Stepwise mutation of a minibinder against a Desulfatibacillum receiver domain protein

The target is a Desulfatibacillum protein containing a response regulator receiver domain.

Target sequence: MPDYSILLVEDDYYIRNAIARDLQSRGYRVAAASGGEAALELLTVQSFDLVLTDLVMEQVGGLEVLKAAKTRSPDTMVIILTGYGKVSIAIEALRLGADDFLLKPAEPEEIHFRVKKCLQKREFRLRIRAYEEILPVCCECKKIRDDRGRESGAGDWMDLEDYLVEREKIKVDATLCPDCGG

Starting minibinder sequence: MTEEQKKKLFKILLEVVREKMPGFKELSPDDFSIDEIEALIAELEKLVKDDPEAYKEFVKKVKKQ

Structure prediction before any mutation:
Amino acid sequence: MPDYSILLVEDDYYIRNAIARDLQSRGYRVAAASGGEAALELLTVQSFDLVLTDLVMEQVGGLEVLKAAKTRSPDTMVIILTGYGKVSIAIEALRLGADDFLLKPAEPEEIHFRVKKCLQKREFRLRIRAYEEILPVCCECKKIRDDRGRESGAGDWMDLEDYLVEREKIKVDATLCPDCGG
Amino acid sequence: MTEEQKKKLFKILLEVVREKMPGFKELSPDDFSIDEIEALIAELEKLVKDDPEAYKEFVKKVKKQ
């Protein structure tokens, strides 16, 4: 199992320690913050694979933690912990980029399950993005190999303009650079 | 809308979103006051409208009700 790092943000001492100890016993690296201010400080110096944060906290709340985590790394997963009375705010957090929420009190098994699912979703997204970020270009004719739906290296070669229009849905407006008369 | 109609709408919205966001499986109309349900409907409708596949499922389920 990969060595995932989790930031746990919870202001209740007993809840924080119980969740942190359980997640650590399952093989996660856990940094625990007693509030939003401490969480923001940690987020300035390191990245995490997942943030599990309470929503309502004094001074700095879970929405600010969410924004900071996503600004630090868009691939960081964020799960919101909330009570029933704050579910509308948790739904708004999901609209702002949170990846899931959990209702308090949450059993250790449920927390682990949701963390695991979020991290699996993150791995899937990263794998897809890695395939799309490597663009094989012929150094002679400058065509691009389209491996979509095929083994790496097995795709058909196509012109850059066709690739951009067909695969990326980018409009192509032909012009000339200064070296060519533009 | 009546309270019963609001509860039905809330239940339909929950069914649509919980396939994509597991946290919604924990929610039930019986856990909220009618004022809370009304507020949650507004937020869930925003979520559904931003997802074309979810919106299609929502419309389909509303027609069956």
């Amino acid at each position: 199992m990969p060595d995932y790092s989790i930031l746990l943000v919870e202001d209740d001492y007993y809840i924080r320690n119980a969740i942190a100890r359980d997640l650590q016993s399952r093989g996660y690296r856990v940094a625990a913050a007693s509030g939003g201010e401490a969480a923001l400080e940690l987020l300035t110096v390191q990245s995490f694979d997942l943030v599990l944060t309470d929503l309502v906290m004094e001074q700095v709340g879970g929405l600010e933690v969410l924004k900071a985590a996503k600004t630090r790394s868009p691939d960081t997963m964020v799960i919101i912990l909330t009570g029933y009375g704050k579910v509308s705010i948790a739904i708004e957090a999901l609209r702002l980029g949170a990846d899931d929420f959990l209702l308090k009190p949450a059993e250790p098994e449920e927390i682990h399950f949701r963390v695991k699912k979020c991290l699996q979703k993150r791995e899937f997204r990263l794998r897809i993005r890695a395939y799309e970020e490597i663009l094989p270009v012929c150094c002679e004719c400058k065509k691009i190999r389209d491996d979509r739906g095929r083994e790496s290296g097995a795709g058909d070669w196509m012109d850059l303009e066709d690739y951009l229009v067909e695969r990326e849905k980018i409009k192509v407006d032909a012009t000339l650079c200064p070296d060519c008369g533009g | 809308m009546t309270e019963e109609q609001k509860k039905k709408l809330f239940k339909i919205l929950l069914e649509v979103v919980r396939e994509k966001m597991p946290g919604f499986k924990e929610l039930s109309p019986d856990d909220f006051s009618i004022d809370e349900i009304e507020a949650l409907i507004a937020e869930l409708e925003k979520l559904v409208k931003d997802d074309p596949e979810a919106y299609k499922e929502f419309v389909k389920k509303v027609k069956k009700q």

However plausible they seem, the structures and binding effects described here are computed predictions, not measurements.

Step 1. The mutation L27→V shortens a hydrophobic side chain in a binder loop. The starting design, which is the first incumbent, cannot be placed reliably on the target, so none of its residues has known contacts. If L27→V is made, the binder is predicted to bind worse, and leucine stays. The variant's placement is also uncertain, but valine may lack the reach to bury itself as leucine could.

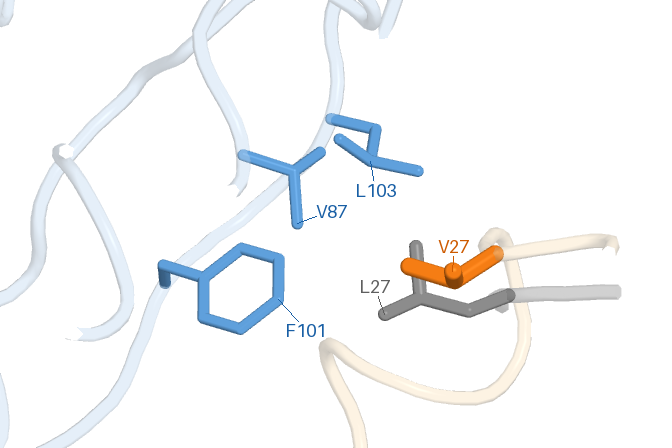
L27→V is shown with target V87, F101 and L103, with the old side chain in gray, the new one in orange and target residues in blue. Each close-up shows one of several predicted models, with close polar atoms joined by dashes; the discussion ignores those that don't recur across predictions.

Step 2. In helix 1 of the binder, K20→H exchanges a flexible, positively charged side chain for a shorter, mostly neutral ring. Carrying K20→H, the binder forms a modelled interaction weaker than that of the incumbent, and the mutation is dropped. No dependable contacts explain the loss, although histidine generally favors a helix less than lysine does.

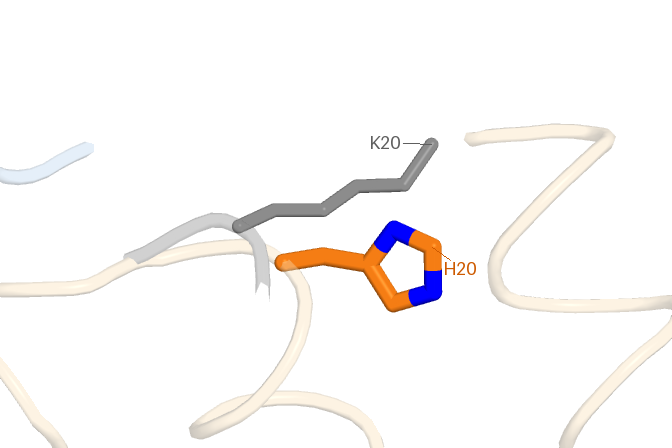
K20→H is shown with the old binder overlaid on the new pose and no target residue near enough to draw.

Step 3. Two mutations preserve the binder's charge: D31→E lengthens an acidic loop residue, and K46→R puts a guanidinium group on helix 3. Against the target, this variant is predicted to perform worse than the incumbent, so neither is kept. Its binding mode is unresolved, and the cost cannot be assigned to either mutation.

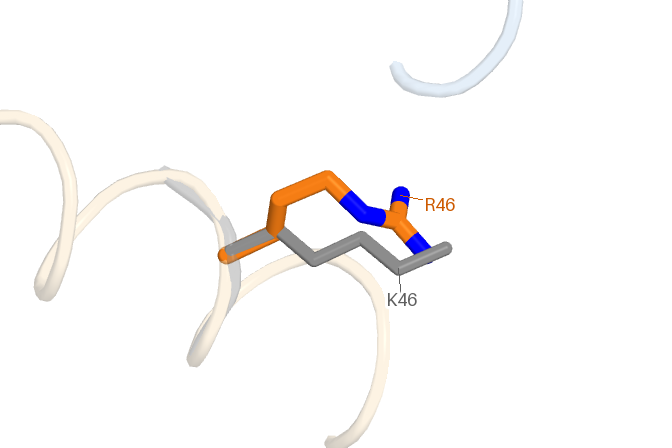
K46→R is shown with the old binder superposed on the new pose and no target residue within drawing range.

Step 4. The mutation P22→Y replaces the proline at the start of binder helix 2 with a large aromatic residue. According to the prediction, P22→Y makes the binder worse at holding the target, and proline is retained. The tyrosine has no reliable partners; one possibility is that proline's restricted backbone helps set the turn into this helix.

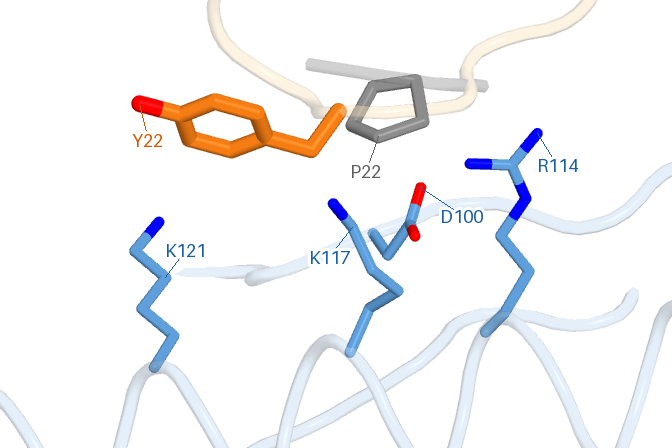
P22→Y is shown with target D100, R114, K117 and K121.

Step 5. The binder gains a side chain in helix 2 through G23→Q and loses a carboxylate in helix 3 through D50→P. Computed binding after these mutations is worse than that of the incumbent, and both are discarded. The complex remains ill defined. Either change could be responsible, since glutamine needs more room than glycine and proline can disturb a helix.

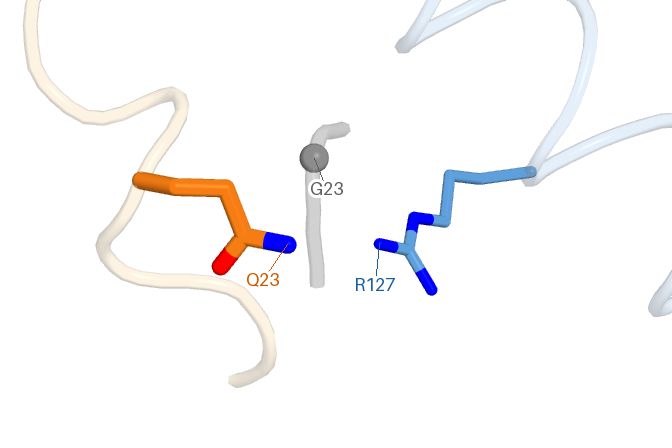
G23→Q is shown with target R127, with the old binder overlaid on the new pose.

Step 6. In a binder loop, F32→V trades an aromatic ring for a small, branched hydrophobic group. Variant F32→V behaves in the prediction as a binder roughly equivalent to the incumbent, which stays in place. No contacts can be assigned to the valine, but the result suggests that the ring is dispensable in this background.

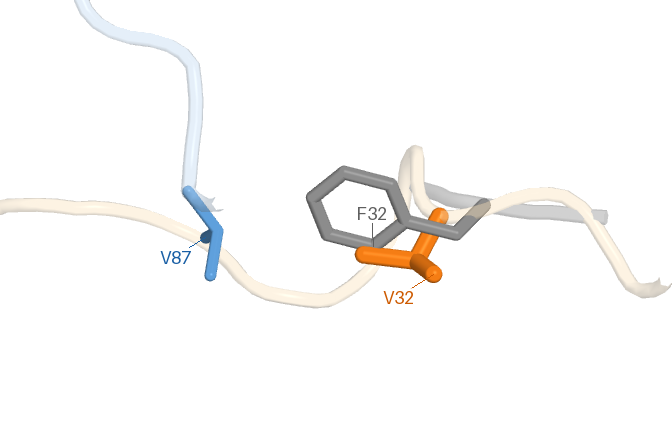
F32→V is shown with target V87, with the old binder superposed on the new pose.

Step 7. The mutation F24→V makes the same exchange in helix 2 of the binder. If it is made, the binder is expected to bind the target worse, so it is not adopted. Without a trustworthy pose the cause is conjectural, though valine may be too short for this position or, being branched close to the backbone, less suited to the helix.

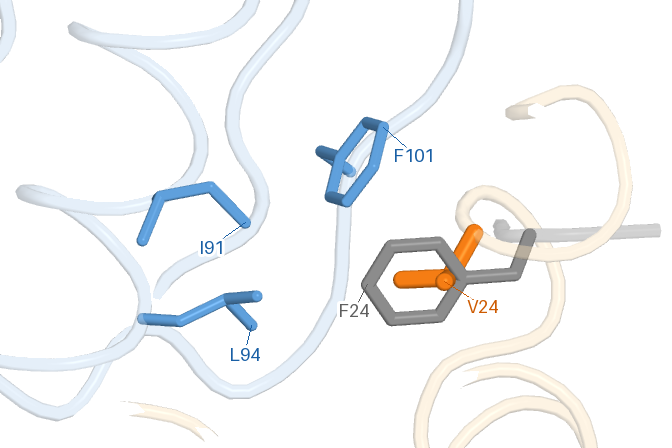
F24→V is shown with target I91, L94 and F101.

Step 8. In binder helix 3, D50→E extends an acidic side chain by one methylene group. Carrying D50→E, the binder forms a predicted interaction that approximately matches that of the incumbent, and aspartate remains. The glutamate's partners are undetermined, but the exact length of this acid appears to matter little here.

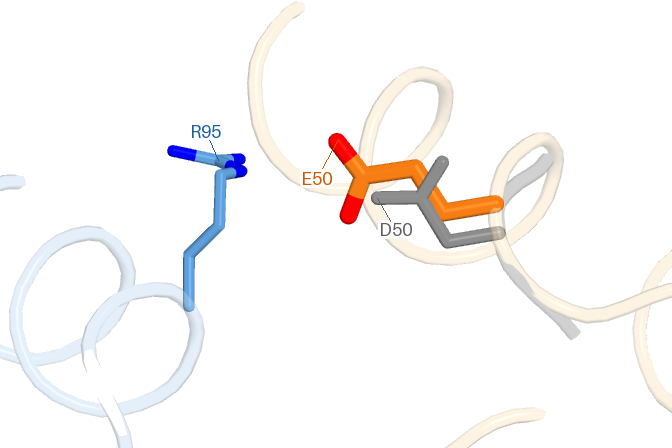
D50→E is shown with target R95.

Step 9. The mutation E26→W replaces a carboxylate in binder helix 2 with a bulky indole. Against the target, the E26→W variant performs worse than the incumbent in the calculation and is set aside. No settled interface emerges, so lost charge and added bulk are equally possible explanations.

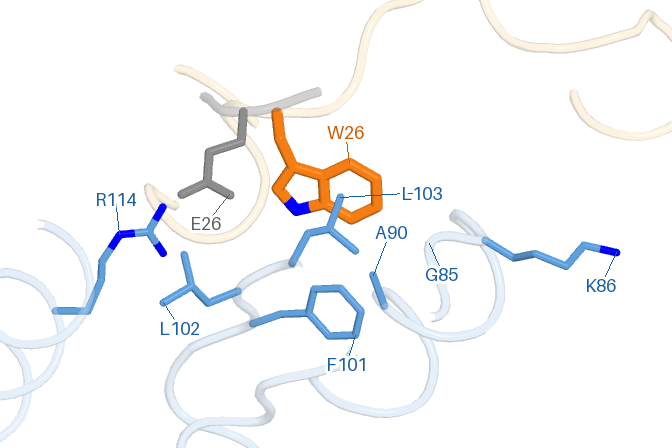
E26→W is shown with target residues including K86, F101, L103 and R114.

Step 10. Here G23→S adds a small polar side chain to binder helix 2, while D50→Y replaces an acid in helix 3 with an aromatic ring. According to the prediction, the pair makes the binder worse at holding the target, and neither is carried forward. The contacts are again uncertain. Both variants that replace G23 fare worse, which is consistent with a preference for glycine, but both also remove the charge of D50.

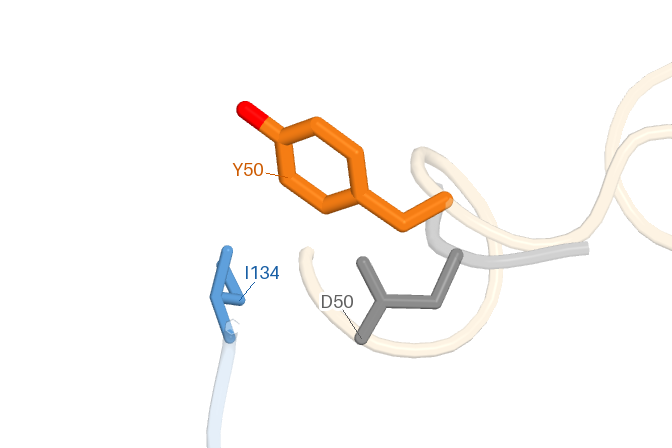
D50→Y is shown with target I134, with the old binder overlaid on the new pose.

Step 11. Neighboring binder residues change together: E26→D shortens the acid in helix 2, and L27→F enlarges the following loop residue. Predicted binding after these mutations is worse than that of the incumbent, which is retained. No reliable geometry accounts for this. Together with steps 1 and 9, the result fits a preference for the original side chains, although it does not separate the two effects.

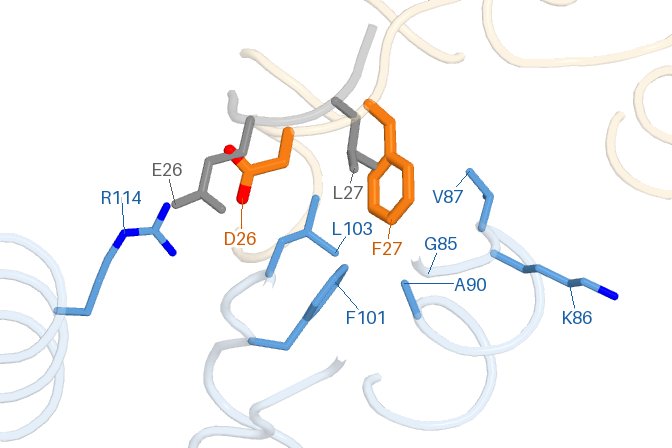
L27→F and E26→D are shown with target residues including V87, F101, L103 and R114.

Step 12. The mutation F32→Y adds a hydroxyl group in a binder loop, and L47→F introduces an aromatic ring into helix 3. The variant is modelled as a binder about equivalent to the incumbent and does not replace it. Its position on the target is unclear. Both sites may tolerate these largely hydrophobic replacements, or opposing effects may cancel.

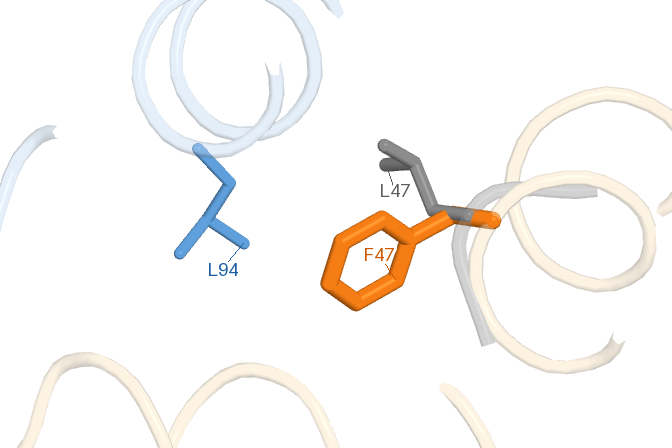
L47→F is shown with target L94, with the old binder superposed on the new pose.

Step 13. The binder loses two aromatic rings, through F24→V in helix 2 and F32→K in the loop beyond it. If both mutations are made, the binder is predicted to bind worse, and both are rejected. No contacts can be trusted. Because F24→V is unfavorable alone, it may suffice to explain the result, which says little about the lysine.

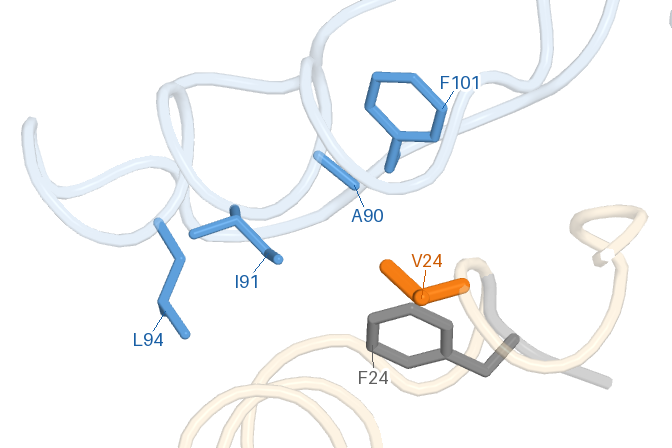
F24→V is shown with target A90, I91, L94 and F101.

Step 14. The mutation F24→Y keeps the ring in binder helix 2 and adds a hydroxyl group at its tip. Carrying F24→Y, the binder forms a computed interaction weaker than that of the incumbent, so tyrosine is not kept. The pose is still doubtful, but the valine and tyrosine results would fit a position that needs some nonpolar reach and accommodates a polar tip poorly.

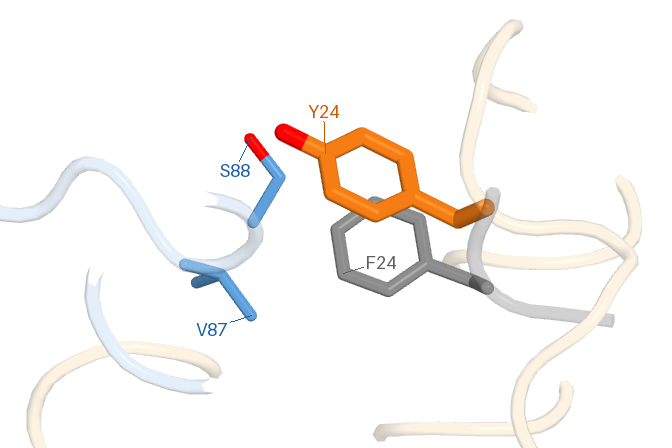
F24→Y is shown with target V87 and S88, with the old binder overlaid on the new pose.

Step 15. In binder helix 3, E43→V substitutes a short hydrophobic side chain for an acidic one. Against the target, the E43→V variant is expected to perform worse than the incumbent, and glutamate stays. The valine has no dependable contacts; the loss of charge or its lower helix propensity could contribute.

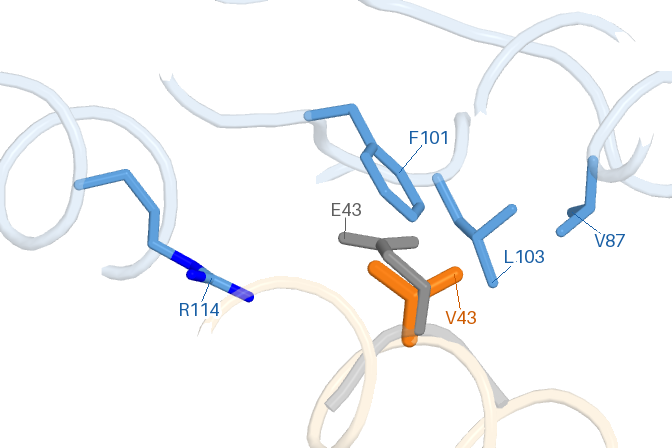
E43→V is shown with target V87, F101, L103 and R114, with the old binder superposed on the new pose.

Step 16. Also in binder helix 3, L40→I moves the branch point of a hydrophobic side chain whose contacts are unknown. According to the prediction, L40→I makes the binder better at holding the target, and the variant becomes the incumbent. The complex now has a well-defined pose, with I40 resting against V87 and S88 on a target helix. Since the two side chains have the same volume, shape is the likely cause: branching nearer the backbone may fit this surface more closely or alter the binder's own packing.

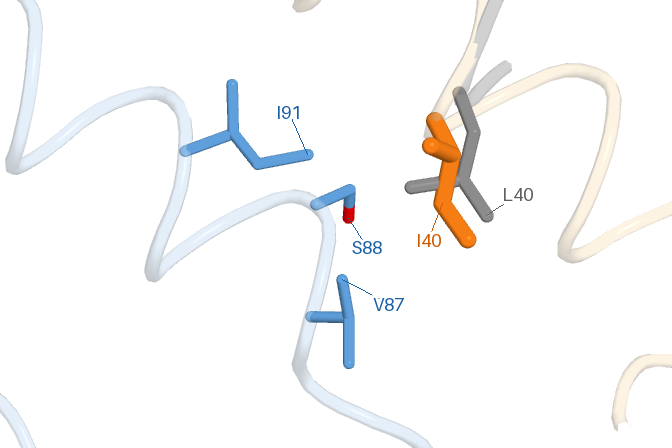
L40→I is shown with target V87, S88 and I91.

Step 17. With I40 in place, M21→F adds a ring to a binder loop and F24→L removes one from helix 2. In the incumbent, M21 lies against target L94, D99 and D100, while F24 contacts target I91, L94 and F101. Predicted binding after these mutations is far better than that of the incumbent, and both are kept. F21 meets target L94 and D99 but no longer D100, and L24 retains the partners of F24. Elsewhere, binder E26 loses a hydrogen bond to the backbone of target L103, so the contacts alone do not explain the gain. Leucine may fit the hydrophobic patch more easily than an aromatic ring while reaching further than valine, and phenylalanine may pack more firmly than the flexible methionine. Neither mutation is tested alone, so the credit belongs to the pair.

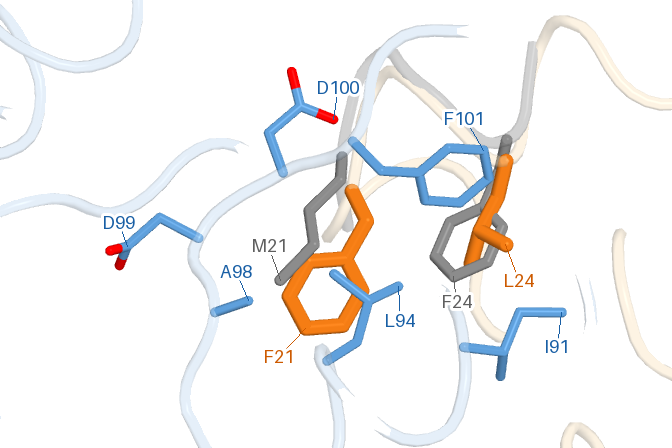
M21→F and F24→L are shown with target I91, L94, A98, D99, D100 and F101.

The best design overall carries M21→F, F24→L and L40→I. Its interface is modelled with confidence, and its predicted binding is far better than that of the starting design.

Final minibinder sequence: MTEEQKKKLFKILLEVVREKFPGLKELSPDDFSIDEIEAIIAELEKLVKDDPEAYKEFVKKVKKQ

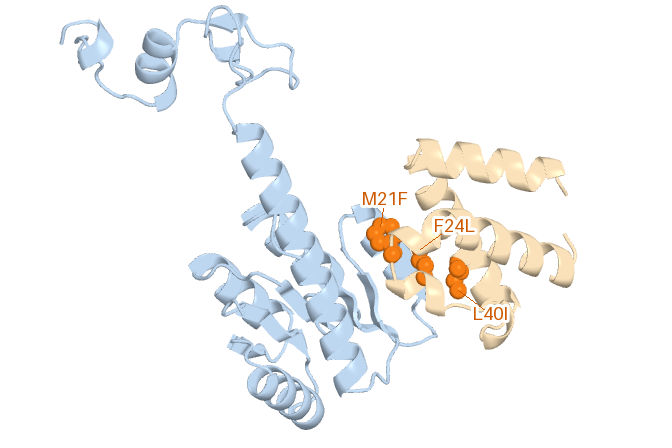
The whole final complex is shown with the target in pale blue, the binder in pale orange and the side chains from M21→F, F24→L and L40→I as orange spheres.

The predictions favor a binder that covers the target's hydrophobic surface, formed by helical V87, I91 and L94 and strand residue F101, with nonpolar side chains of suitable shape. Binder L24 spans target I91, L94 and F101, flanked by binder F21 against L94 and binder L27 against V87 and F101. From helix 3, binder I40, L44 and L47 follow the target helix across V87, I91 and L94 respectively. The favored combination is isoleucine at binder position 40, leucine at 24 and phenylalanine at 21. Binder F32, which meets target Y84 and V87, appears more permissive.

Around this core, the modelled interface favors acids facing the target's arginines. Binder E26 forms a salt bridge with target R114, and binder E43 and D50 form salt bridges with target R95. The match is imperfect, since binder E26, E43 and K46 lie near the like charges of target E110, E92 and R95 respectively. Compact residues seem to suit the start of binder helix 2, where P22 sits against target D100 and R114 and the backbone of G23 hydrogen-bonds to target D100.

On the binder, the predictions argue against valine or tyrosine at 24, valine at 27, tyrosine at 22, histidine at 20, and replacement of the acids at 26 and 43 by tryptophan and valine. These comparisons come from a background without a reliable pose, so their connection to the final contacts is an inference. With that reservation, the predictions favor refining the shape of the hydrophobic side chains while preserving the proline, glycine and acids around them.